Mutational analysis of a minibinder against a PEP-utilising enzyme mobile domain-containing protein

The target was the PEP-utilising enzyme mobile domain-containing protein from an Acidimicrobiaceae bacterium.

Target sequence: MEKIGTGQKTYDYKIIRGLWKRLEGPEDVLDLMDTGTDGVIAVIRDAGATFLSPIFDDLSGVICTEGTIRSHIGIVSREFQIPGLIAAEFSHEPENGTAIILDGTETTGSIYLAD

Starting binder sequence: MSIEELAKTATDPEHKKLLEEFVGVKKQVRERGKEGKLTAVDVLRYSIAHLRVAKVKYVNKARSAGQEKEAEDYEDDYGKLIDETVEEVERLEQ

Here is the predicted structure of the unmutated complex.
Amino acid sequence: MEKIGTGQKTYDYKIIRGLWKRLEGPEDVLDLMDTGTDGVIAVIRDAGATFLSPIFDDLSGVICTEGTIRSHIGIVSREFQIPGLIAAEFSHEPENGTAIILDGTETTGSIYLAD
Amino acid sequence: MSIEELAKTATDPEHKKLLEEFVGVKKQVRERGKEGKLTAVDVLRYSIAHLRVAKVKYVNKARSAGQEKEAEDYEDDYGKLIDETVEEVERLEQ
């Protein structure tokens, strides 16, 4: 498996598999509500992103490039037990729909391409 | 426990009021979804209602644990998020 990124875990989750889905705003959330949230790992810039609230507890995971574990996304990730990666850095961003793995088994959280 | 059950059993008046408001918003979003009428504003209004509940919940939790600095941080951080989201709703409704 190719490792493409790292970040700070929101809690001690294990290995989560899902589909990479970049979301930029509430219109993307509307689209996702129509197509379904099953297996989706939401990818956002802002750990305070408020537009995820309607679908958050249905996601398989969340990745954000900003914020801390005290940010809104960190709080709700722990509350709903949805695996989360904050302050994430990637070597590259895969296309939407790409299968990825969030690996929380080490101190640092990792992102892998699942093939 | 569901949000509806929490609204019935909450003892803090502000928390209870905000829970009741959130229950109403969740119902509206569900109904509009069934009718195919959901909009970006609906998503953001859901988020505002959720954030208001979260703010009171986490501020109260921190204060009950004697963590006043943490409570102030939650109040400020959630306050900013709520204000920014309200501003976005206002822009979309122009």

All structures, and all judgements of whether a mutation strengthened, weakened or preserved binding, were computed rather than measured.

The starting design served as the first reference, meaning the best design so far. It was changed by L44Y, at a helix 3 leucine that lay against target P26. The predicted result was enhanced binding, and the mutant became the reference. Y44 kept the P26 contact and reached target F51, suggesting that the ring covered more of this nonpolar patch. Elsewhere, binder H50 met target F80, while binder A40 and Y78 lost contact with target E27 and H72, respectively.

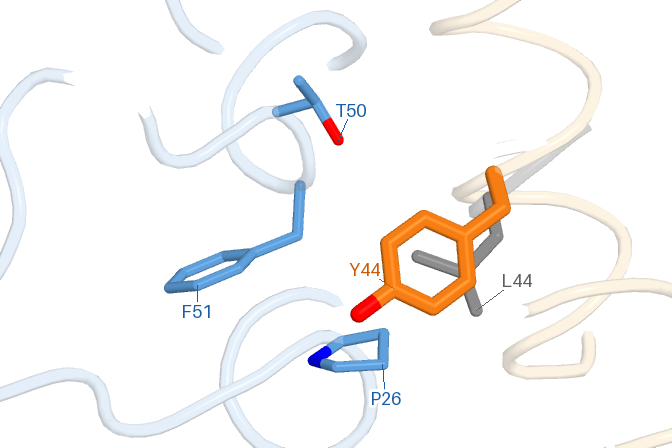
L44Y with target P26, T50 and F51, showing the old side chain in gray, the new one in orange and target residues in blue. The close-ups each come from a single predicted structure, whose polar contacts are dashed; the discussion ignores those that don't recur across predictions.

S47M replaced a helix 3 serine that touched target T50 and hydrogen-bonded to its backbone. This mutant was predicted to lose a great deal of affinity and was discarded. It could not be placed reliably on the target, possibly because methionine was too long for the space around the serine.

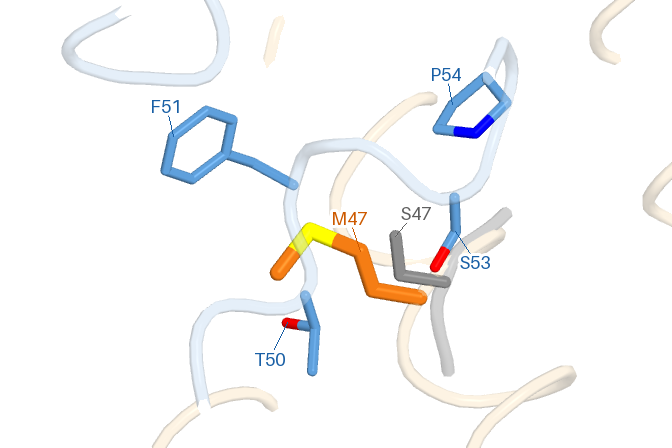
S47M with target T50, F51, S53 and P54.

G33F and H50F were introduced together. G33, in helix 2, had no consistent target contact, whereas H50, in helix 3, hydrogen-bonded to target S53 and packed against S53 and F80. When placed in the reference, the pair shifted predicted binding favorably, and both were retained. F33 reached target M33, and F50 exchanged the S53 interactions for a position among target H72, V76 and F80. Both rings probably buried nonpolar surface, although their contributions could not be separated.

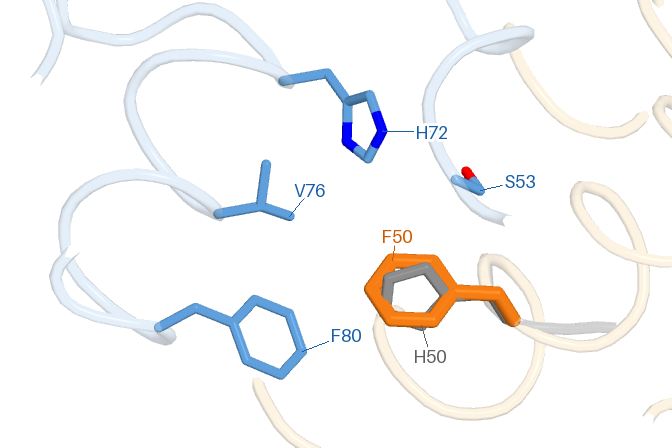
H50F with target S53, H72, V76 and F80.

L51V shortened a helix 3 leucine that contacted target T50 and H72. Its effect on binding was computed to be strongly unfavorable, and leucine was kept. No dependable bound arrangement emerged. Valine has less reach than leucine and is less suited to a helix, and either property may have mattered.

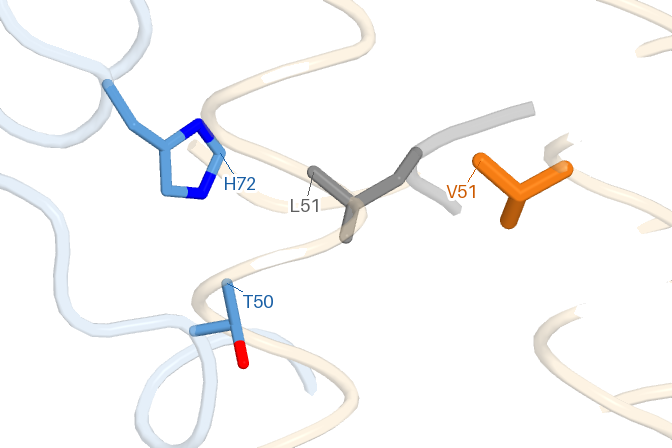
L51V laid onto the earlier design's pose, with target T50 and H72.

Y44E put an acid in place of the tyrosine resting on target P26 and F51. Were it adopted, the target would be expected to be held far more weakly, so the reference stood. E44 only grazed target P26, T50 and F51. A carboxylate is costly to bury and probably made a poor cover for this largely nonpolar surface.

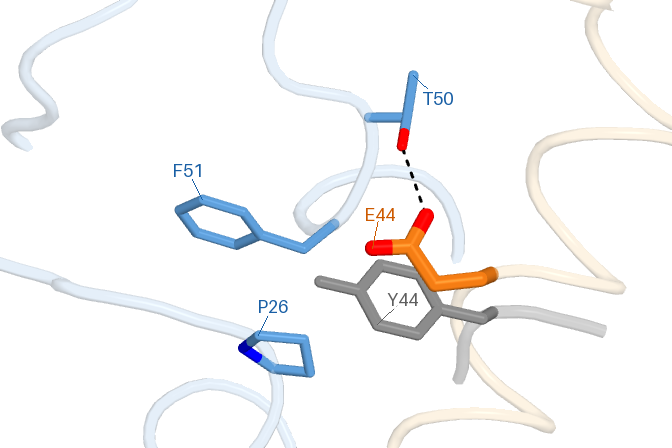
Y44E with target P26, T50 and F51.

Y46H and Y58F altered two helix 3 tyrosines, the first lying against target S53 and P54 and the second against target I75. Relative to the reference, the double mutant was predicted to be a much poorer binder and was dropped. Its placement on the target was uncertain, leaving no contacts from which to explain the loss or assign it to either mutation.

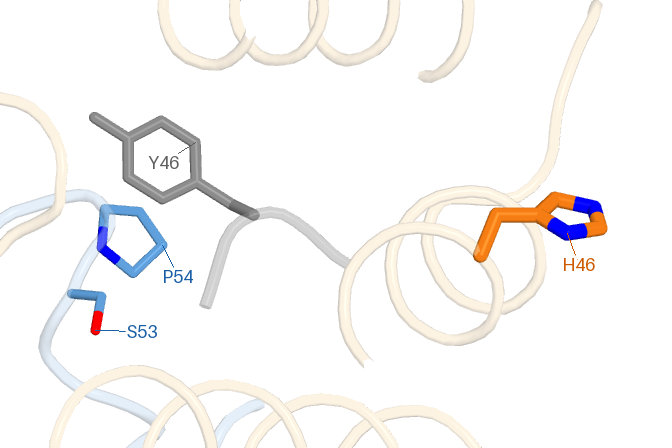
Y46H laid onto the earlier design's pose, with target S53 and P54.

The binder was next changed by A40Y, at a helix 3 alanine touching target P26. Severe impairment of binding followed in the prediction, and alanine stayed. Y40 contacted both P26 and E27 of the target, so the contacts alone did not explain the result. The ring may have been too bulky for a close approach.

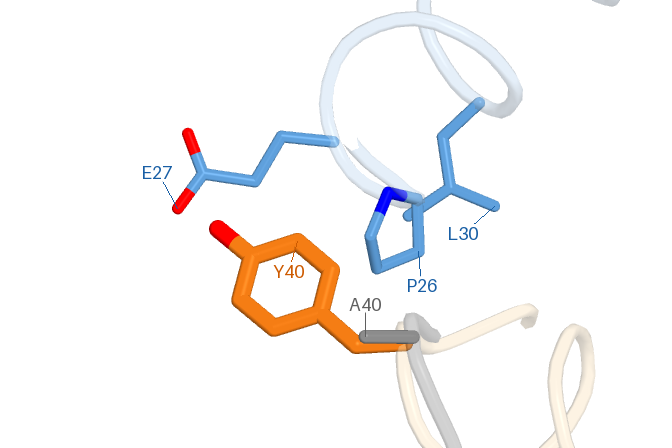
A40Y with target P26, E27 and L30.

Y44Q, at the tyrosine covering target P26 and F51, was combined with D73E, at a helix 4 position without a steady target contact. The mutant lost predicted affinity and was not retained. Q44 still touched both target residues, and E73 made no lasting contact. Binder A40 regained target E27, while binder V43 traded target F51 for target V29. Loss of the broad ring at position 44 seemed the likelier cause, but it was not tested separately.

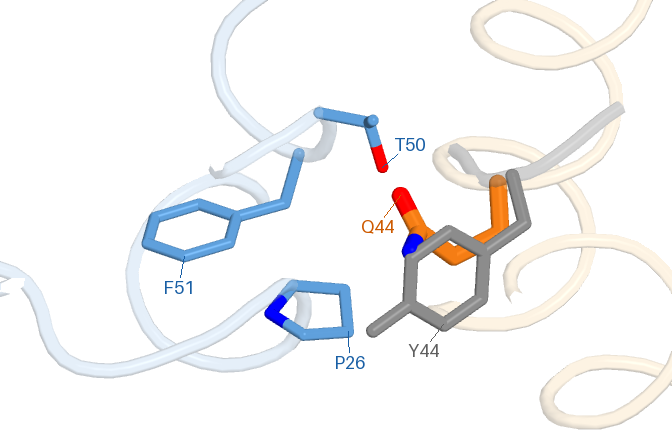
Y44Q with target P26, T50 and F51.

S47A in helix 3 and T85D in helix 4 changed two residues that each hydrogen-bonded to target T50, the serine to its backbone. Introduced into the reference, they moved modelled binding in a favorable direction and were carried forward. A47 lost its hydrogen bond but stayed against T50, while D85 both bonded to and packed against that threonine. Alanine may have stabilized the helix while fitting a tight space, and aspartate may have been a better hydrogen-bond acceptor. Neither could be credited alone.

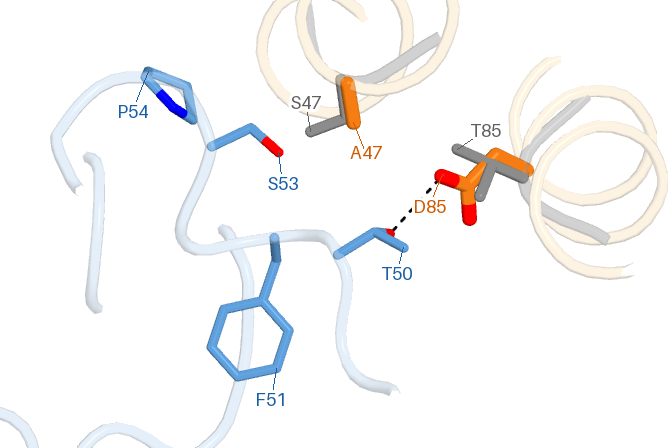
S47A and T85D with target T50, F51, S53 and P54.

V29F enlarged a binder residue in helix 2 that had no persistent contact with the target. It was evaluated for its effect on binding, and the computed verdict was favorable, so it joined the reference. F29 reached target M33 and P54. The ring probably filled a nonpolar gap that valine was too short to span.

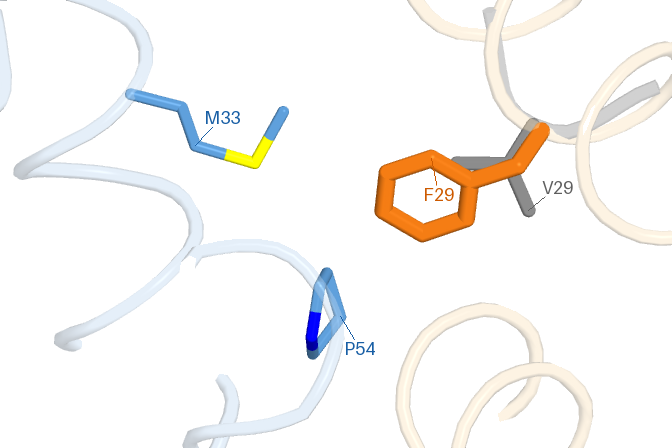
V29F with target M33 and P54.

F29D replaced that ring on target M33 and P54, and the accompanying Y58R replaced a tyrosine that touched target I75 and hydrogen-bonded to target E79. With both adopted, the target was predicted to be held much more weakly, and they were rejected. D29 had no stable contact, and binder Y78 lost a hydrogen bond to target H72. R58 kept the I75 contact and formed a salt bridge with E79. Lost nonpolar packing at position 29 was a plausible cause, though a cost from arginine could not be excluded.

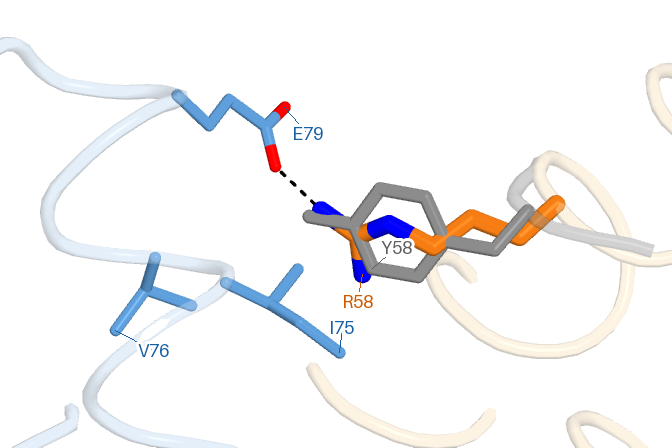
Y58R with target I75, V76 and E79.

A47M lengthened the alanine seated against target T50. Compared with the reference, it was predicted to give a far poorer binder and was set aside. M47 touched target T50 and F51, but binder A40, V43 and D85 lost their packing against target P26, F51 and T50, respectively. Together with S47M, this suggested that a long side chain here wedged the surfaces apart.

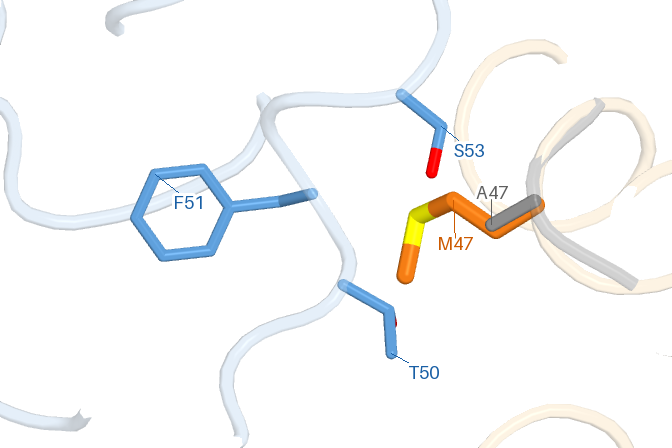
A47M with target T50, F51 and S53.

The binder was then changed by Y58L and L81I. Y58 contacted target I75 and hydrogen-bonded to target E79, while L81, in helix 4, lay against target T50 and H72. Essentially no net effect on binding was predicted, and the reference was unchanged. L58 kept the I75 contact without the hydrogen bond, I81 kept both partners, and binder Y78 gained packing against H72. The bond to E79 thus appeared dispensable, unless the other changes offset its loss.

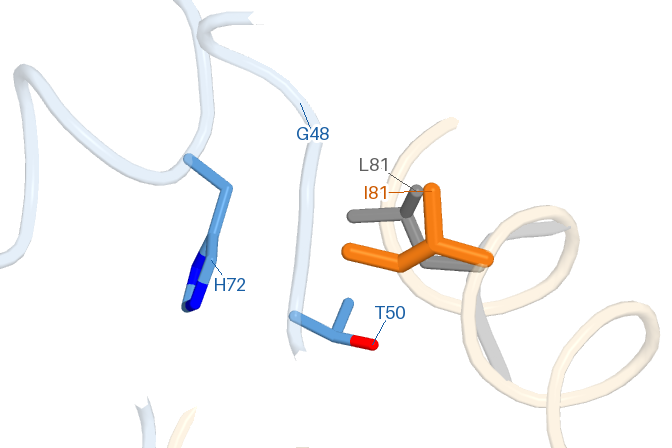
L81I with target G48, T50 and H72.

Y46E replaced the tyrosine lying over target S53 and P54. The mutant roughly kept its predicted affinity and was not taken forward. E46 hydrogen-bonded to S53 and still touched P54. Binder Y78 gained packing against target H72, and binder Y58 lost its bond to target E79. The new polar contact may have compensated for the missing ring.

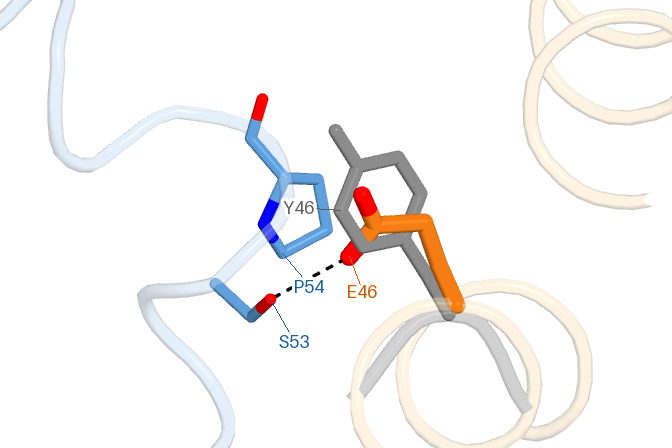
Y46E with target S53 and P54.

Y46H was paired with A47S, altering neighbors that contacted target S53 and P54 in the first case and target T50 in the second. In the reference, the pair shifted computed binding very unfavorably, and neither was kept. The binder sat differently on the target, with H46 linked to T50 by a backbone hydrogen bond and S47 lacking any steady contact. Restoring a polar residue at the close-fitting position 47 may have contributed, but this mutant alone could not show that.

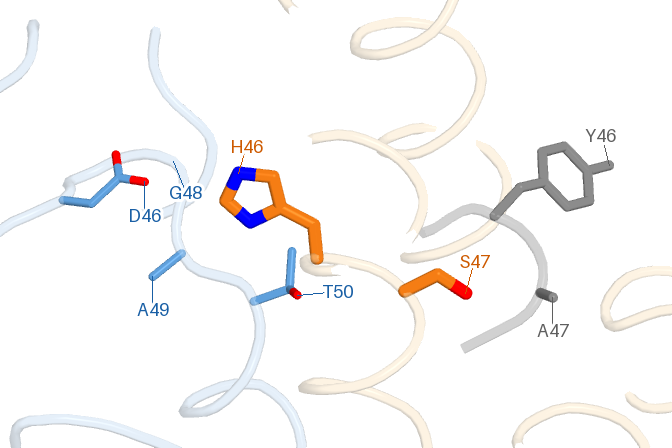
Y46H and A47S, with the old binder laid onto the new pose, beside target D46, G48, A49 and T50.

Y74F removed the hydroxyl from a helix 4 tyrosine that only brushed target I75. Its modelled effect on binding was judged about neutral, and tyrosine remained. F74 was similarly marginal to the interface, while binder Y78 gained packing against target H72. The hydroxyl probably contributed little.

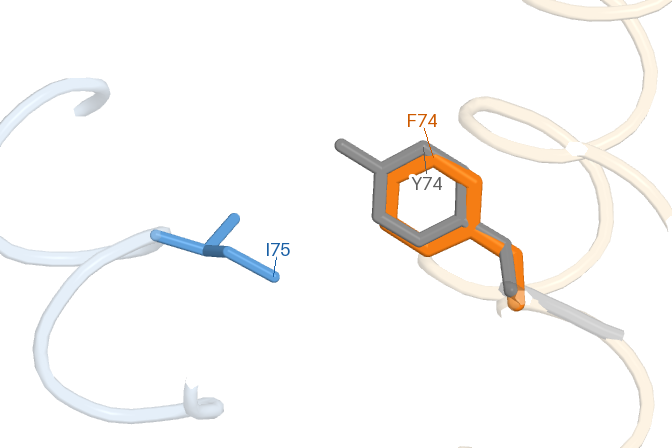
Y74F with target I75.

Y44R replaced a tyrosine that, in this reference, rested on target P26 alone. Were it adopted, the target would be expected to be held about equally tightly, and the reference was left as it was. R44 preserved the P26 contact. Binder Y78 gained packing against target H72, and binder D85 lost packing against target T50. Arginine's long stem and flat end may have stood in for the ring better than glutamate or glutamine did, and its charge may have suited the vicinity of target E27.

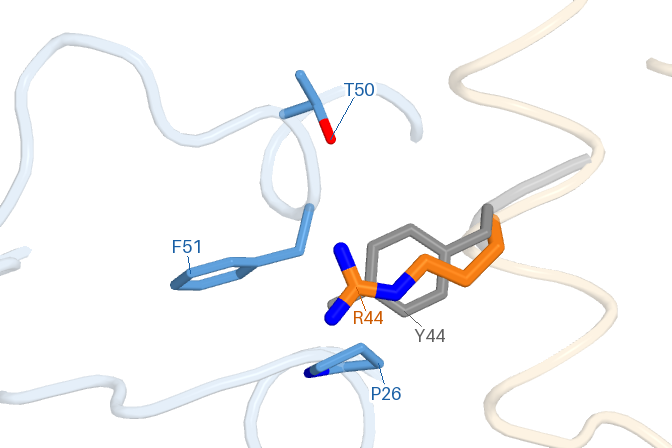
Y44R with target P26, T50 and F51.

L51F enlarged the binder leucine that now contacted only target T50. Against the reference, it was predicted to make a poorer binder and was not adopted. The new ring touched target T50 and H72, but binder F50, Y78 and L81 all lost their interactions with H72. It appeared to gain its own contact by crowding out those of its neighbors.

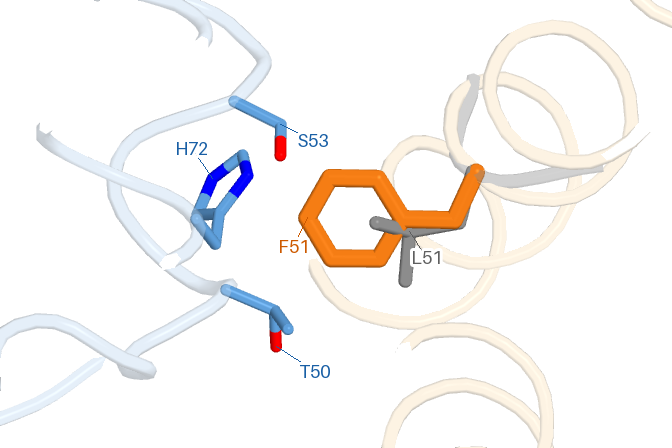
L51F with target T50, S53 and H72.

The binder was changed by Y46H alone, at the tyrosine against target S53 and P54. The prediction was little net effect on binding, and the reference stood. H46 kept both contacts and added a hydrogen bond to S53, while binder Y58 lost its bond to target E79. This tolerance implicated A47S, alone or in combination with histidine, in the large loss seen with that pair. It cast similar suspicion on Y58F, but less firmly, because that mutant came from an earlier reference and leucine had since been tolerated at position 58.

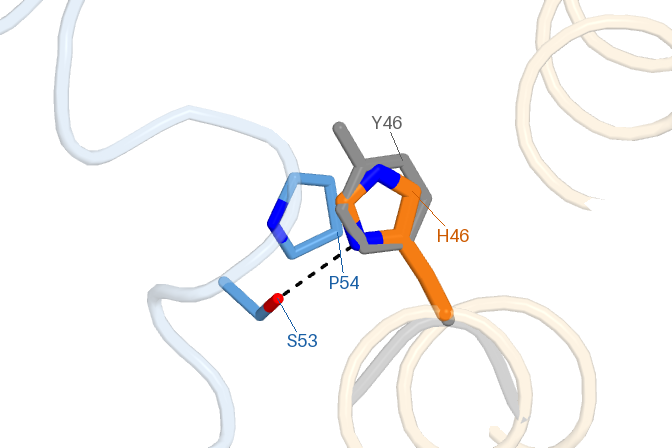
Y46H with target S53 and P54.

The best design overall carried V29F, G33F, L44Y, S47A, H50F and T85D. It was predicted to bind far better than the starting design, and its interface was modelled with confidence.

Final binder sequence: MSIEELAKTATDPEHKKLLEEFVGVKKQFRERFKEGKLTAVDVYRYAIAFLRVAKVKYVNKARSAGQEKEAEDYEDDYGKLIDEDVEEVERLEQ

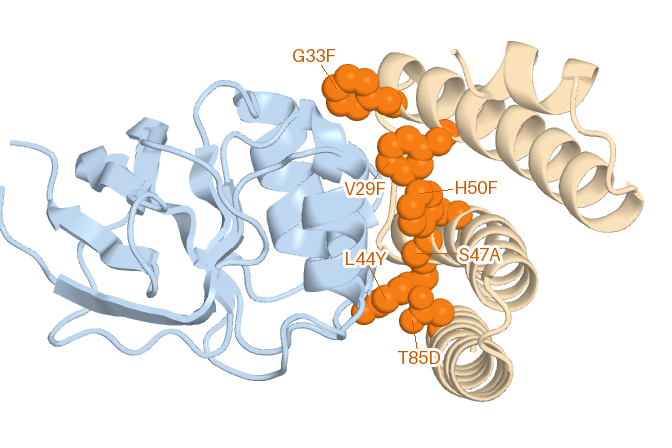
The final complex, with the target in pale blue, the binder in pale orange and the side chains that differ from the start as orange spheres.

Taken together, the predictions favored a largely nonpolar interface centered on binder helix 3, with aromatic rings where there was room for them. These included F29 against target M33 and P54 and, as a jointly tested pair, F33 against target M33 and F50 among target H72, V76 and F80. Binder position 44 favored tyrosine or arginine over target P26. Around target T50, fit appeared to matter more than bulk, and the preferred combination was alanine at 47, leucine at 51 and a hydrogen-bonding aspartate at 85.

Binder L38 and V43 near target L30, K57 in a salt bridge with target E79, and Y78 against target H72 and I75 also supported the modelled interface, although they were never varied. Binder position 46 accepted tyrosine, histidine or glutamate, each touching target S53 and P54, and position 74 accepted phenylalanine. Leucine at 58 and isoleucine at 81 were tolerated together, with their packing preserved.

The predictions argued against bulky side chains at binder positions 40 and 47, valine or phenylalanine at 51, and glutamate at 44. Evidence from double mutants also cautioned against aspartate at 29, glutamine at 44, and histidine at 46 combined with either serine at 47 or phenylalanine at 58. A larger side chain was favored where it reached available nonpolar surface, but an added contact did not by itself improve predicted binding.